Researcher: The target is the His repressor from Francisella, or possibly one domain of it, and the binder is an antibody Fv, numbered sequentially along each chain.

Target: MSEIKNNEENLQGLYEVFTNFESVDDAKLFLEDLCTPVDLMAMAARWRVVKELKKDKSYRQIHAETGVSLTTISRVARCLTYGTNGYNTIYNKIKKEN

Starting design: VH: QVQLQESGPGLVKPSETLSLTCTVSGFSISEYWWHWVRQAPGKGLEWLGVIFDDGDTFYNTPFTSRLTISVDTSKNQFSLKLSSVTAADTAVYYCARESTIIIDHWGQGTLVTVSS VL: EIVLTQSPDFQSVTPKEKVTITCRASQSGYADVHWYQQKPDQSPKLLIKHNDELASGIPSRFSGSGSGTDFTLTINSLEAEDAATYYCQQSGYNTTTFGQGTKLEIK

Co-folded model of the target and the binder:
């Protein structure tokens, strides 16, 4: 119980960091300190998969263009469609500003 | 071109199991996600469930105890079993493909009547 | 669970009129809305994807809009072949659902 509560508080603290970025550079510097290069590239690849799925590309086409595994593409698609709407919310905000 | 064809008995007795098969041509069934949707006479579309490329399923809540969706990759088919049927399960049953996070192709539909 | 409420349930319309059909989600935080057309005795057909994008082969008189909980399908200058039932669809939280449908008839 106490470790579960500590984990929830730690996650909340991390989420609050993301609401305090004022620029792309802030996010870049923080994420580069927080994550390994491999982790960053994996996260960036998942975001690219979100964008490609919105362009009506097949999973096989996305795999061919990005190198991301079909398993990962399927999991990202499942989150995009049946998940918490986090990807859709951010995608639509960025699409609307452009 | 993708084609989906539903098959199975058009008449099922109450309390028995409704069993349908969807035969897929044009693509490998393991590359996409597959839905069953039904429509009672004069009514709207009712989603039953989906099976993913890895065999996981999501079922609409009222059906979780009665519904099984499965895949036979060797025959490029997926199927529906709905147990303990009543007259309320009389409907046109559609199979459908989900591609690129969108349901984009539907079968022709097959009427299943639940009657003594 | 998502509940999608369409309005109106039924509308009798004259050719060349503009028709607006709404779809209201019971809560926000779900995926994009897609629209389907179902003509009598036919299977549903994808019409609008991702809230506002025309599906392949769909005439430009159809358009979609909306975000959050409020989504709209518009038919500009209705044609006789547009007599059909229209459904919105949305997914999220391990499920998907359809609106109850809107039936359009030609006067």
């Amino acid at each position: 119980m106490s470790e579960i509560k500590n984990n929830e508080e730690n996650l909340q603290g991390l989420y609050e960091v993301f609401t305090n970025f004022e620029s792309v550079d802030d996010a870049k510097l923080f994420l580069e300190d927080l994550c390994t290069p491999v982790d960053l590239m994996a996260m960036a690849a998942r975001w690219r998969v979100v964008k490609e799925l919105k362009k009506d590309k097949s999973y096989r086409q996305i795999h061919a263009e990005t190198g991301v595994s079909l398993t990962t593409i399927s999991r990202v698609a499942r989150c995009l469609t049946y998940g918490t709407n986090g990807y859709n919310t951010i995608y639509n905000k960025i699409k609307k500003e452009n | 071109q993708v084609q989906l064809q539903e098959s199975g008995p058009g008449l099922v007795k109450p309390s028995e199991t409704l069993s349908l098969t969807c035969t897929v041509s044009g693509f490998s069934i393991s590359e996409y996600w597959w839905h069953w949707v039904r429509q009672a006479p004069g009514k709207g579309l009712e989603w039953l469930g989906v099976i993913f490329d890895d065999g996981d399923t999501f079922y609409n809540t009222p059906f979780t105890s009665r519904l099984t969706i499965s895949v036979d990759t060797s025959k490029n088919q997926f199927s529906l079993k709905l147990s303990s049927v009543t007259a309320a399960d009389t409907a046109v049953y559609y199979c459908a493909r989900e591609s690129t996070i969108i349901i984009d192709h539907w079968g022709q539909g097959t009427l299943v009547t639940v009657s003594s | 669970e998502i509940v999608l409420t369409q309005s109106p349930d039924f509308q009798s319309v004259t050719p060349k009129e503009k028709v607006t059909i709404t779809c209201r989600a019971s809560q926000s935080g779900y995926a994009d809305v897609h629209w389907y057309q179902q003509k009598p005795d036919q299977s549903p057909k994808l019409l609008i994807k991702h809230n506002d994008e025309l599906a392949s082969g769909i005439p430009s008189r159809f358009s979609g809009s909306g975000s959050g909980t409020d989504f709209t399908l518009t038919i500009n200058s209705l044609e006789a072949e547009d007599a059909a039932t229209y459904y919105c669809q949305q997914s999220g939280y391990n499920t998907t659902t359809f609106g109850q449908g809107t039936k359009l008839e030609i006067k």

What is the site like?

Modeller: It spans helices and loops. Heavy-chain aromatic rings gather around target Arg78 and Tyr82, heavy-chain acids pair with target Arg60, Arg75 and Arg78, and light-chain CDR3 hydrogen-bonds to the target's backbone. All structures and binding changes here are computed predictions, not measurements.

Researcher: Would a mutant with valine in place of heavy-chain Trp33 and phenylalanine in place of heavy-chain Val50 be expected to bind less well than the start, our incumbent?

Modeller: Yes, less well, by prediction. In CDR1, Trp33 rests against target Tyr59, Ala77, Arg78 and Tyr82, while Val50 in CDR2 only grazes that last tyrosine. Losing the broad ring may hurt, but the mutant cannot be placed reliably.

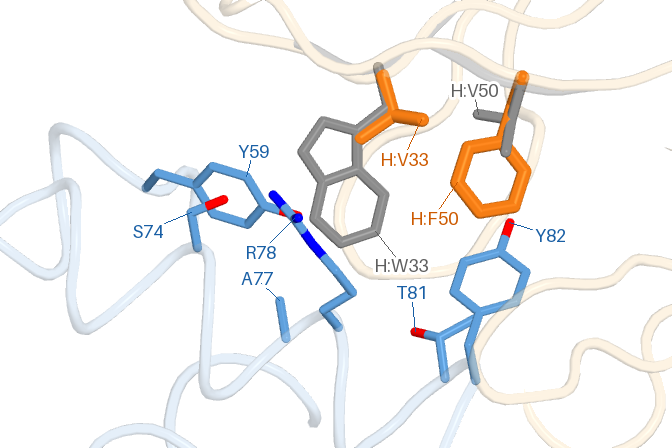
Valine in place of heavy-chain Trp33 and phenylalanine in place of heavy-chain Val50, overlaid on the earlier pose, with old side chains gray, new ones orange and target residues, including Arg78 and Tyr82, blue. Only one of the repeated predictions is pictured each time, with dashes for its possible hydrogen bonds; only those that persist from model to model count as bonds in the text.

Researcher: Where does phenylalanine in place of heavy-chain Ile101, with arginine in place of light-chain Tyr30, land relative to the incumbent?

Modeller: Far below it in predicted binding. Ile101 in CDR3 nestles against target Leu53, Ala77 and Leu80, and Tyr30's backbone hydrogen-bonds to target Asn85. A ring might crowd that hydrophobic patch, though no dependable structure confirms it.

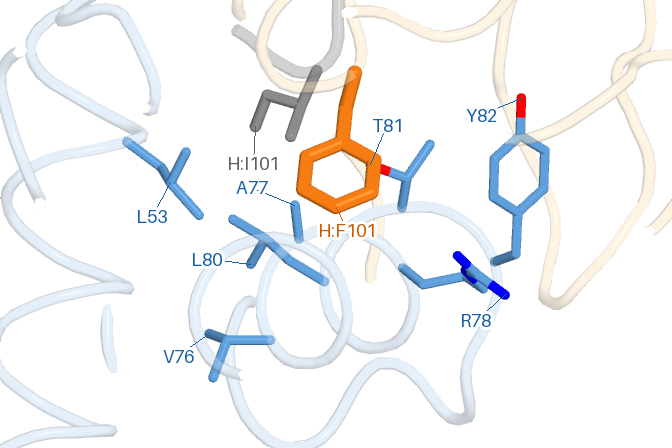
Phenylalanine in place of heavy-chain Ile101, overlaid on the earlier pose beside target Leu53, Ala77 and Leu80.

Researcher: Does tyrosine in place of heavy-chain Phe52, with leucine in place of light-chain Tyr30, leave predicted affinity intact?

Modeller: No, predicted affinity drops. Phe52 in CDR2 lies against target Arg78 and Tyr82, where an added hydroxyl could be awkward to bury. The new contacts are uncertain, and the leucine could equally be responsible.

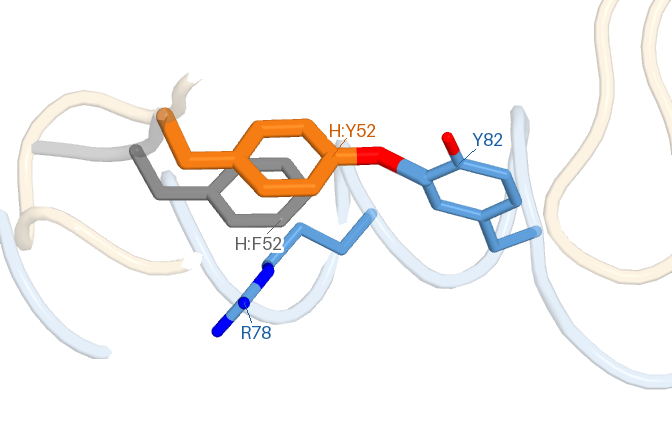
Tyrosine in place of heavy-chain Phe52, beside target Arg78 and Tyr82.

Researcher: Would ordering tyrosine in place of heavy-chain Phe52 with aspartate in place of heavy-chain Glu98 give me a better binder?

Modeller: No, a worse one is predicted. Glu98 in CDR3 hydrogen-bonds to target Tyr82, which shorter aspartate might not reach. Suspicion also falls on the recurring tyrosine, but it is never tried alone, and this mutant's pose is unresolved.

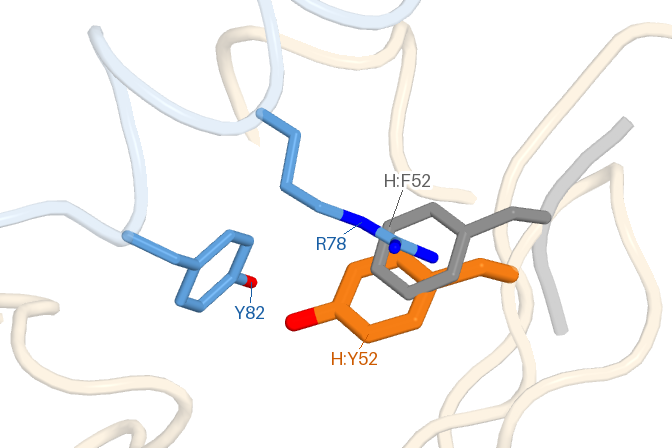
Target Arg78 and Tyr82, with tyrosine in place of heavy-chain Phe52.

Researcher: Would valine in place of light-chain Thr95 weaken modelled binding?

Modeller: No, it is expected to bind about as well, so the incumbent stays. Either side chain at this CDR3 position only brushes target Tyr82, suggesting that the hydroxyl matters little. Elsewhere, heavy-chain Asp54 loses its salt bridge to target Arg75.

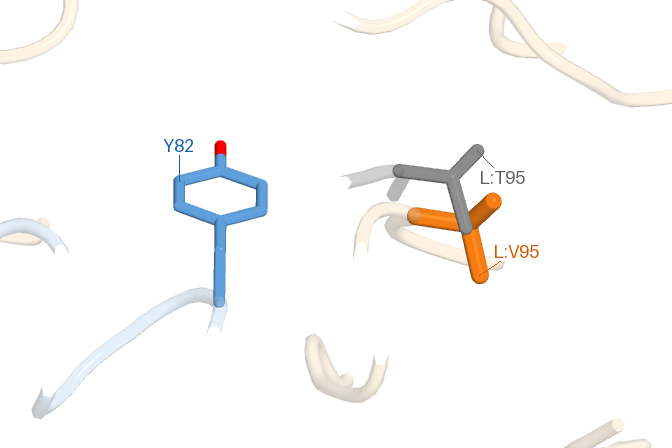
Valine in place of light-chain Thr95, near target Tyr82.

Researcher: Where does methionine in place of heavy-chain Trp33 land?

Modeller: On par in predicted binding, and it is not kept. Methionine retains only the packing against target Arg78. Meanwhile, target Tyr82 gains a hydrogen bond from heavy-chain His35 and packing from heavy-chain Glu98, which may compensate.

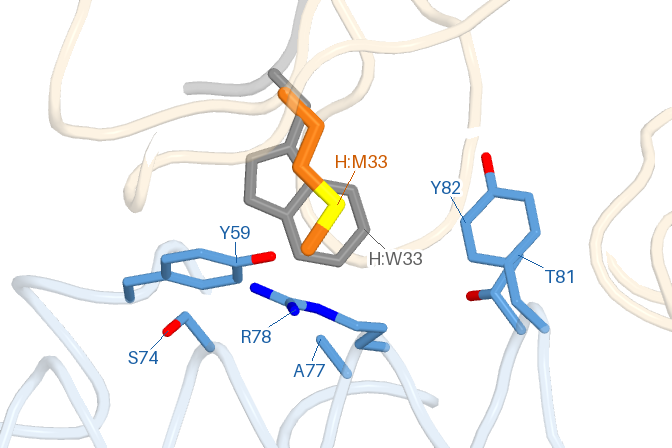
Methionine in place of heavy-chain Trp33, among target Tyr59, Ala77, Arg78 and Tyr82.

Researcher: Does computed affinity survive tryptophan in place of heavy-chain Asp54 and glutamine in place of light-chain Gly29?

Modeller: No, computed affinity falls. Asp54 in CDR2 forms salt bridges with target Arg75 and Arg78, whereas Gly29 in CDR1 hardly meets target Thr84 and Asn85. Removing the charge is a plausible cause, but there is no trustworthy pose to check.

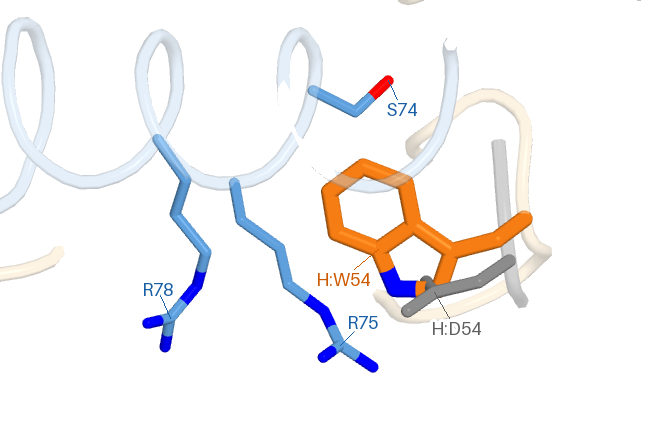
Tryptophan in place of heavy-chain Asp54, beside target Ser74, Arg75 and Arg78.

Researcher: Would I get a better binder with tryptophan in place of heavy-chain Glu31 and glycine in place of heavy-chain Val50?

Modeller: No, the prediction is far worse. Tryptophan cannot keep the salt bridge from Glu31 in CDR1 to target Arg60, and glycine might loosen the support for CDR2. With the mutant's placement uncertain, both explanations remain conjecture.

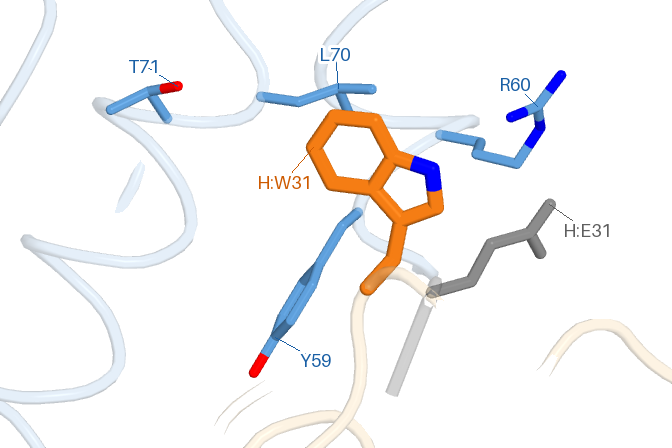
Tryptophan in place of heavy-chain Glu31, overlaid on the earlier pose near target Tyr59, Arg60 and Leu70.

Researcher: Would glutamate in place of light-chain Asp52, with threonine in place of light-chain Ser91, be predicted to bind less well?

Modeller: No, about as well in the model, so neither is kept. Position 52 in CDR2 loses its salt bridge to target Lys95. Target Tyr82 loses packing from position 91 and backbone bonds with light-chain Tyr93 and Asn94, perhaps offset by new packing from heavy-chain Trp47 and Val50.

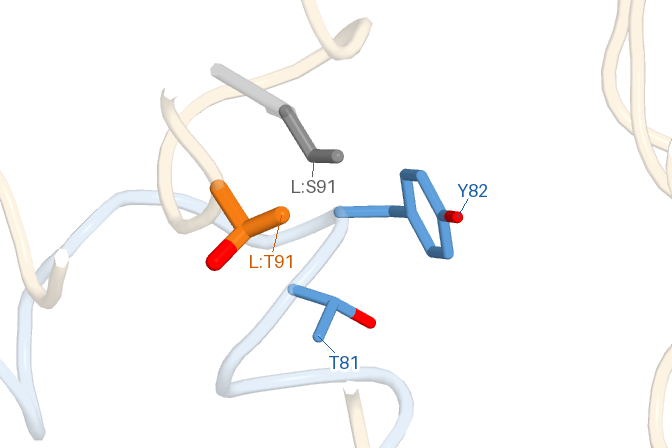
Threonine in place of light-chain Ser91, beside target Thr81 and Tyr82.

Researcher: Where does serine in place of heavy-chain Thr100, with threonine in place of light-chain Gly29, stand against the incumbent?

Modeller: Above it in predicted binding, and both carry forward. Thr100 in CDR3 leans on target Asp56 and Lys57; serine keeps the former contact and hydrogen-bonds to the lysine's backbone, perhaps helped by shedding a methyl group. Thr29 makes scant contact, but light-chain Tyr30 switches its backbone bond from target Asn85 to Asn92, and light-chain Thr96 bonds to target Tyr82. Either replacement could be responsible.

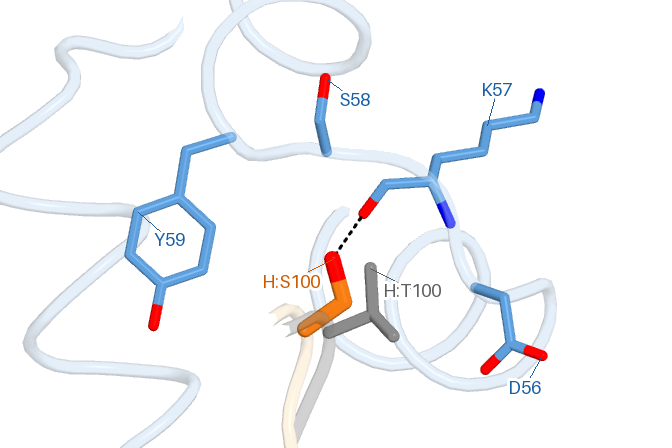
Serine in place of heavy-chain Thr100, beside target Asp56, Lys57 and Tyr59.

Researcher: Does leucine in place of heavy-chain Phe58, with alanine in place of light-chain Tyr30, leave modelled affinity intact?

Modeller: Modelled affinity actually increases, making this the incumbent. Leucine in CDR2 preserves the packing against target Tyr82. Alanine keeps the contact with target Thr89 and the backbone bond to target Asn92, and also meets target Asn88. Both rings seem dispensable, though the gain cannot be assigned to either replacement.

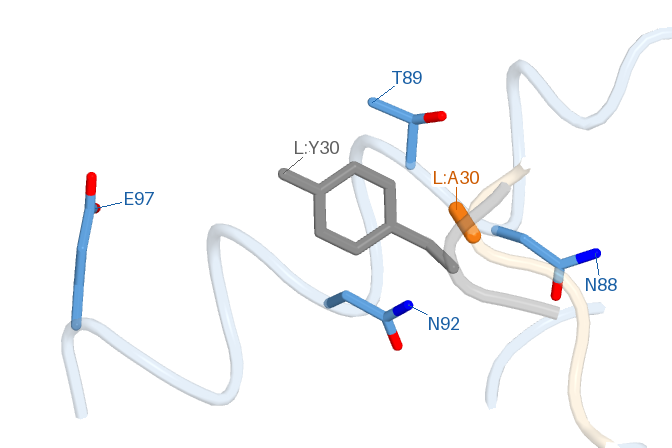
Alanine in place of light-chain Tyr30, beside target Asn88, Thr89 and Asn92.

Researcher: Would ordering glutamine in place of heavy-chain Glu98 give me a better binder than I have now?

Modeller: Yes, a better one is predicted, and it is kept. Glutamate hydrogen-bonds to and lies against target Tyr82, while glutamine merely skims target Thr81 and Tyr82. Heavy-chain Ile101 gains packing against target Leu53 and Lys54, but other hydrogen bonds disappear, so contacts do not clearly explain the gain. A neutral amide may cost less to bury than a charge.

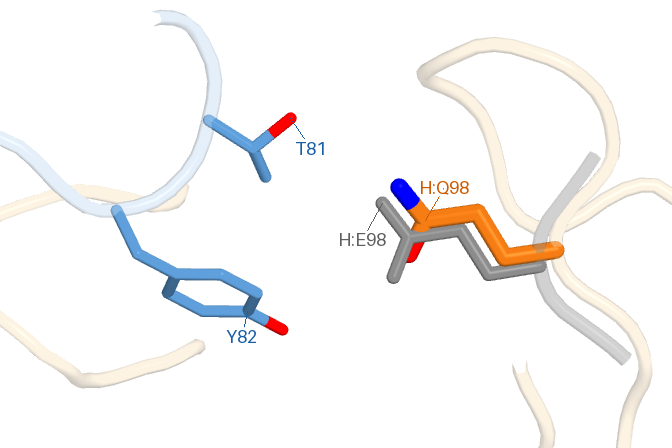
Glutamine in place of heavy-chain Glu98, near target Thr81 and Tyr82.

Researcher: Would phenylalanine in place of heavy-chain Trp33 be expected to bind less well than this incumbent?

Modeller: No, it is predicted to bind better, and it takes over. The smaller ring keeps target Tyr59, Ala77 and Arg78, adds Ser74, and releases Thr81 and Tyr82. Heavy-chain Gln98 now hydrogen-bonds to the released residues, and heavy-chain His35 to target Tyr82. Phenylalanine may leave room for polar neighbours while preserving packing that methionine gives up.

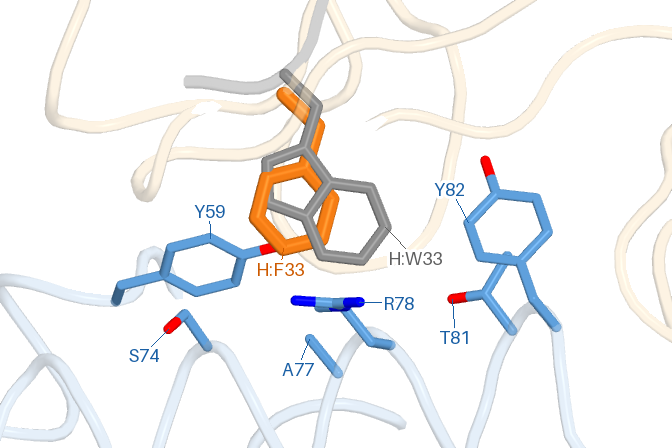
Phenylalanine in place of heavy-chain Trp33, among target Tyr59, Ser74, Ala77, Arg78 and Tyr82.

Researcher: Where does isoleucine in place of heavy-chain Leu58, with arginine in place of heavy-chain Ser100, land?

Modeller: Far below the incumbent, by prediction. Isoleucine still meets target Tyr82. Serine's hydrogen bonds to the backbone of target Leu53 and Lys57 give way to wider packing and a bond to target Asp56's backbone, while heavy-chain Phe33 loses target Tyr59. Arginine may be too bulky here, although isoleucine's branching could also matter.

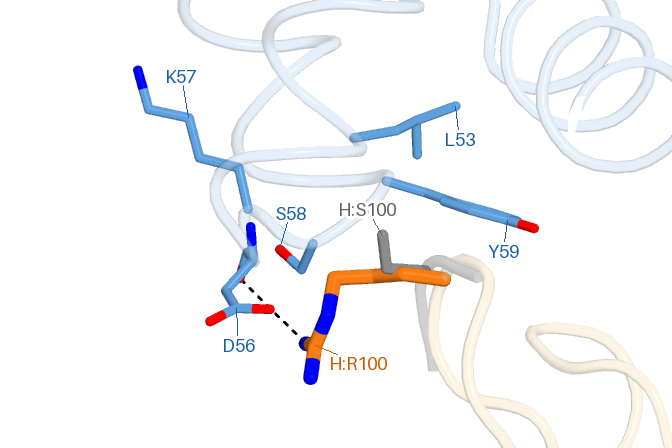
Arginine in place of heavy-chain Ser100, beside target Leu53, Asp56, Lys57 and Tyr59.

Researcher: Does glutamate in place of heavy-chain Asp54, with threonine in place of light-chain Tyr93, preserve predicted affinity?

Modeller: Yes, predicted affinity is intact, and the incumbent stays. Glutamate keeps the salt bridge to target Arg75 but not Arg78. Tyr93 in CDR3 pairs backbones with target Tyr82 and Gly83 and engages target Thr84; threonine bonds only to that glycine's backbone. The contacts do not explain why these losses are tolerated.

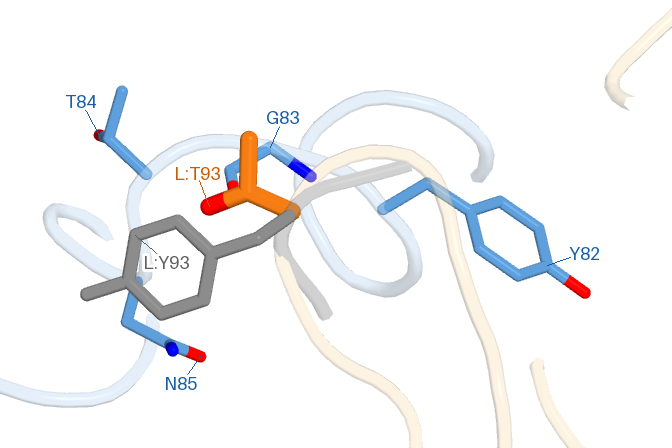
Threonine in place of light-chain Tyr93, beside target Tyr82, Gly83 and Thr84.

Researcher: Would methionine in place of heavy-chain Glu31, with glutamate in place of light-chain Tyr93, give me a better binder?

Modeller: No, an equivalent one is predicted, so neither is adopted. Methionine trades the salt bridge for packing against target Tyr59, Arg60 and Leu70, and heavy-chain Ser30's backbone bonds to that arginine. Glutamate retains the backbone pairing with target Tyr82 and Gly83, suggesting that the ring is unnecessary for it.

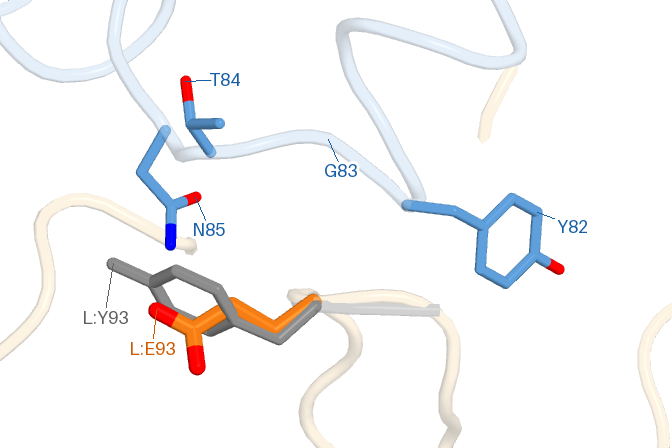
Glutamate in place of light-chain Tyr93, beside target Tyr82, Gly83 and Thr84.

Researcher: Would asparagine in place of both heavy-chain Ile101 and light-chain Ser91 be expected to bind less well?

Modeller: Yes, far less well in the model. Ile101 covers target Leu53, Lys54, Ala77 and Leu80, of which asparagine retains only Leu80. Light-chain position 91 keeps target Thr81 but loses Tyr82, as it does in the tolerated threonine mutant. That points toward a polar amide suiting the hydrophobic patch poorly, without isolating the cause.

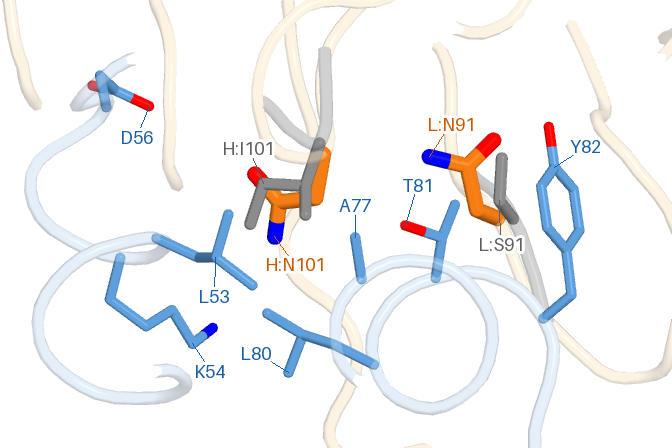
Asparagine in place of heavy-chain Ile101 and light-chain Ser91, among target Leu53, Ala77, Leu80, Thr81 and Tyr82.

Researcher: Which design is best overall?

Modeller: The one carrying heavy-chain Phe33, Leu58, Gln98 and Ser100 with light-chain Thr29 and Ala30. It is predicted to bind far better than the start, with a confidently modelled interface.

Final design: VH: QVQLQESGPGLVKPSETLSLTCTVSGFSISEYFWHWVRQAPGKGLEWLGVIFDDGDTLYNTPFTSRLTISVDTSKNQFSLKLSSVTAADTAVYYCARQSSIIIDHWGQGTLVTVSS VL: EIVLTQSPDFQSVTPKEKVTITCRASQSTAADVHWYQQKPDQSPKLLIKHNDELASGIPSRFSGSGSGTDFTLTINSLEAEDAATYYCQQSGYNTTTFGQGTKLEIK

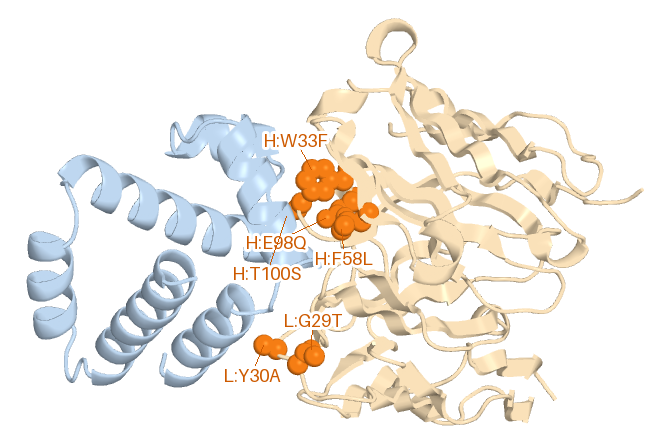
The whole final complex, with the target pale blue, the binder pale orange and side chains that differ from the start as orange spheres.

Researcher: What does this target want from a binder?

Modeller: The clearest evidence comes from single replacements. The predictions favor phenylalanine at heavy-chain 33, against target Tyr59, Ala77 and Arg78, and neutral glutamine at heavy-chain 98, beside target Thr81 and Tyr82.

More tentatively, paired replacements favor aliphatic isoleucine at heavy-chain 101 on the hydrophobic patch, small serine at heavy-chain 100 against the target's backbone, and heavy-chain Phe52 and Leu58 around target Tyr82. An acid at heavy-chain 54 appears to suit the target's arginines. Light-chain positions 30 and 93 bond through their backbones and seem not to need rings.

The predictions argue against bulk at heavy-chain 100, an aromatic or polar residue at 101, tyrosine at 52 and tryptophan at 54, though each comes with another replacement. They also disfavor changing heavy-chain Val50 to phenylalanine alongside valine at heavy-chain 33, or to glycine alongside tryptophan at heavy-chain 31.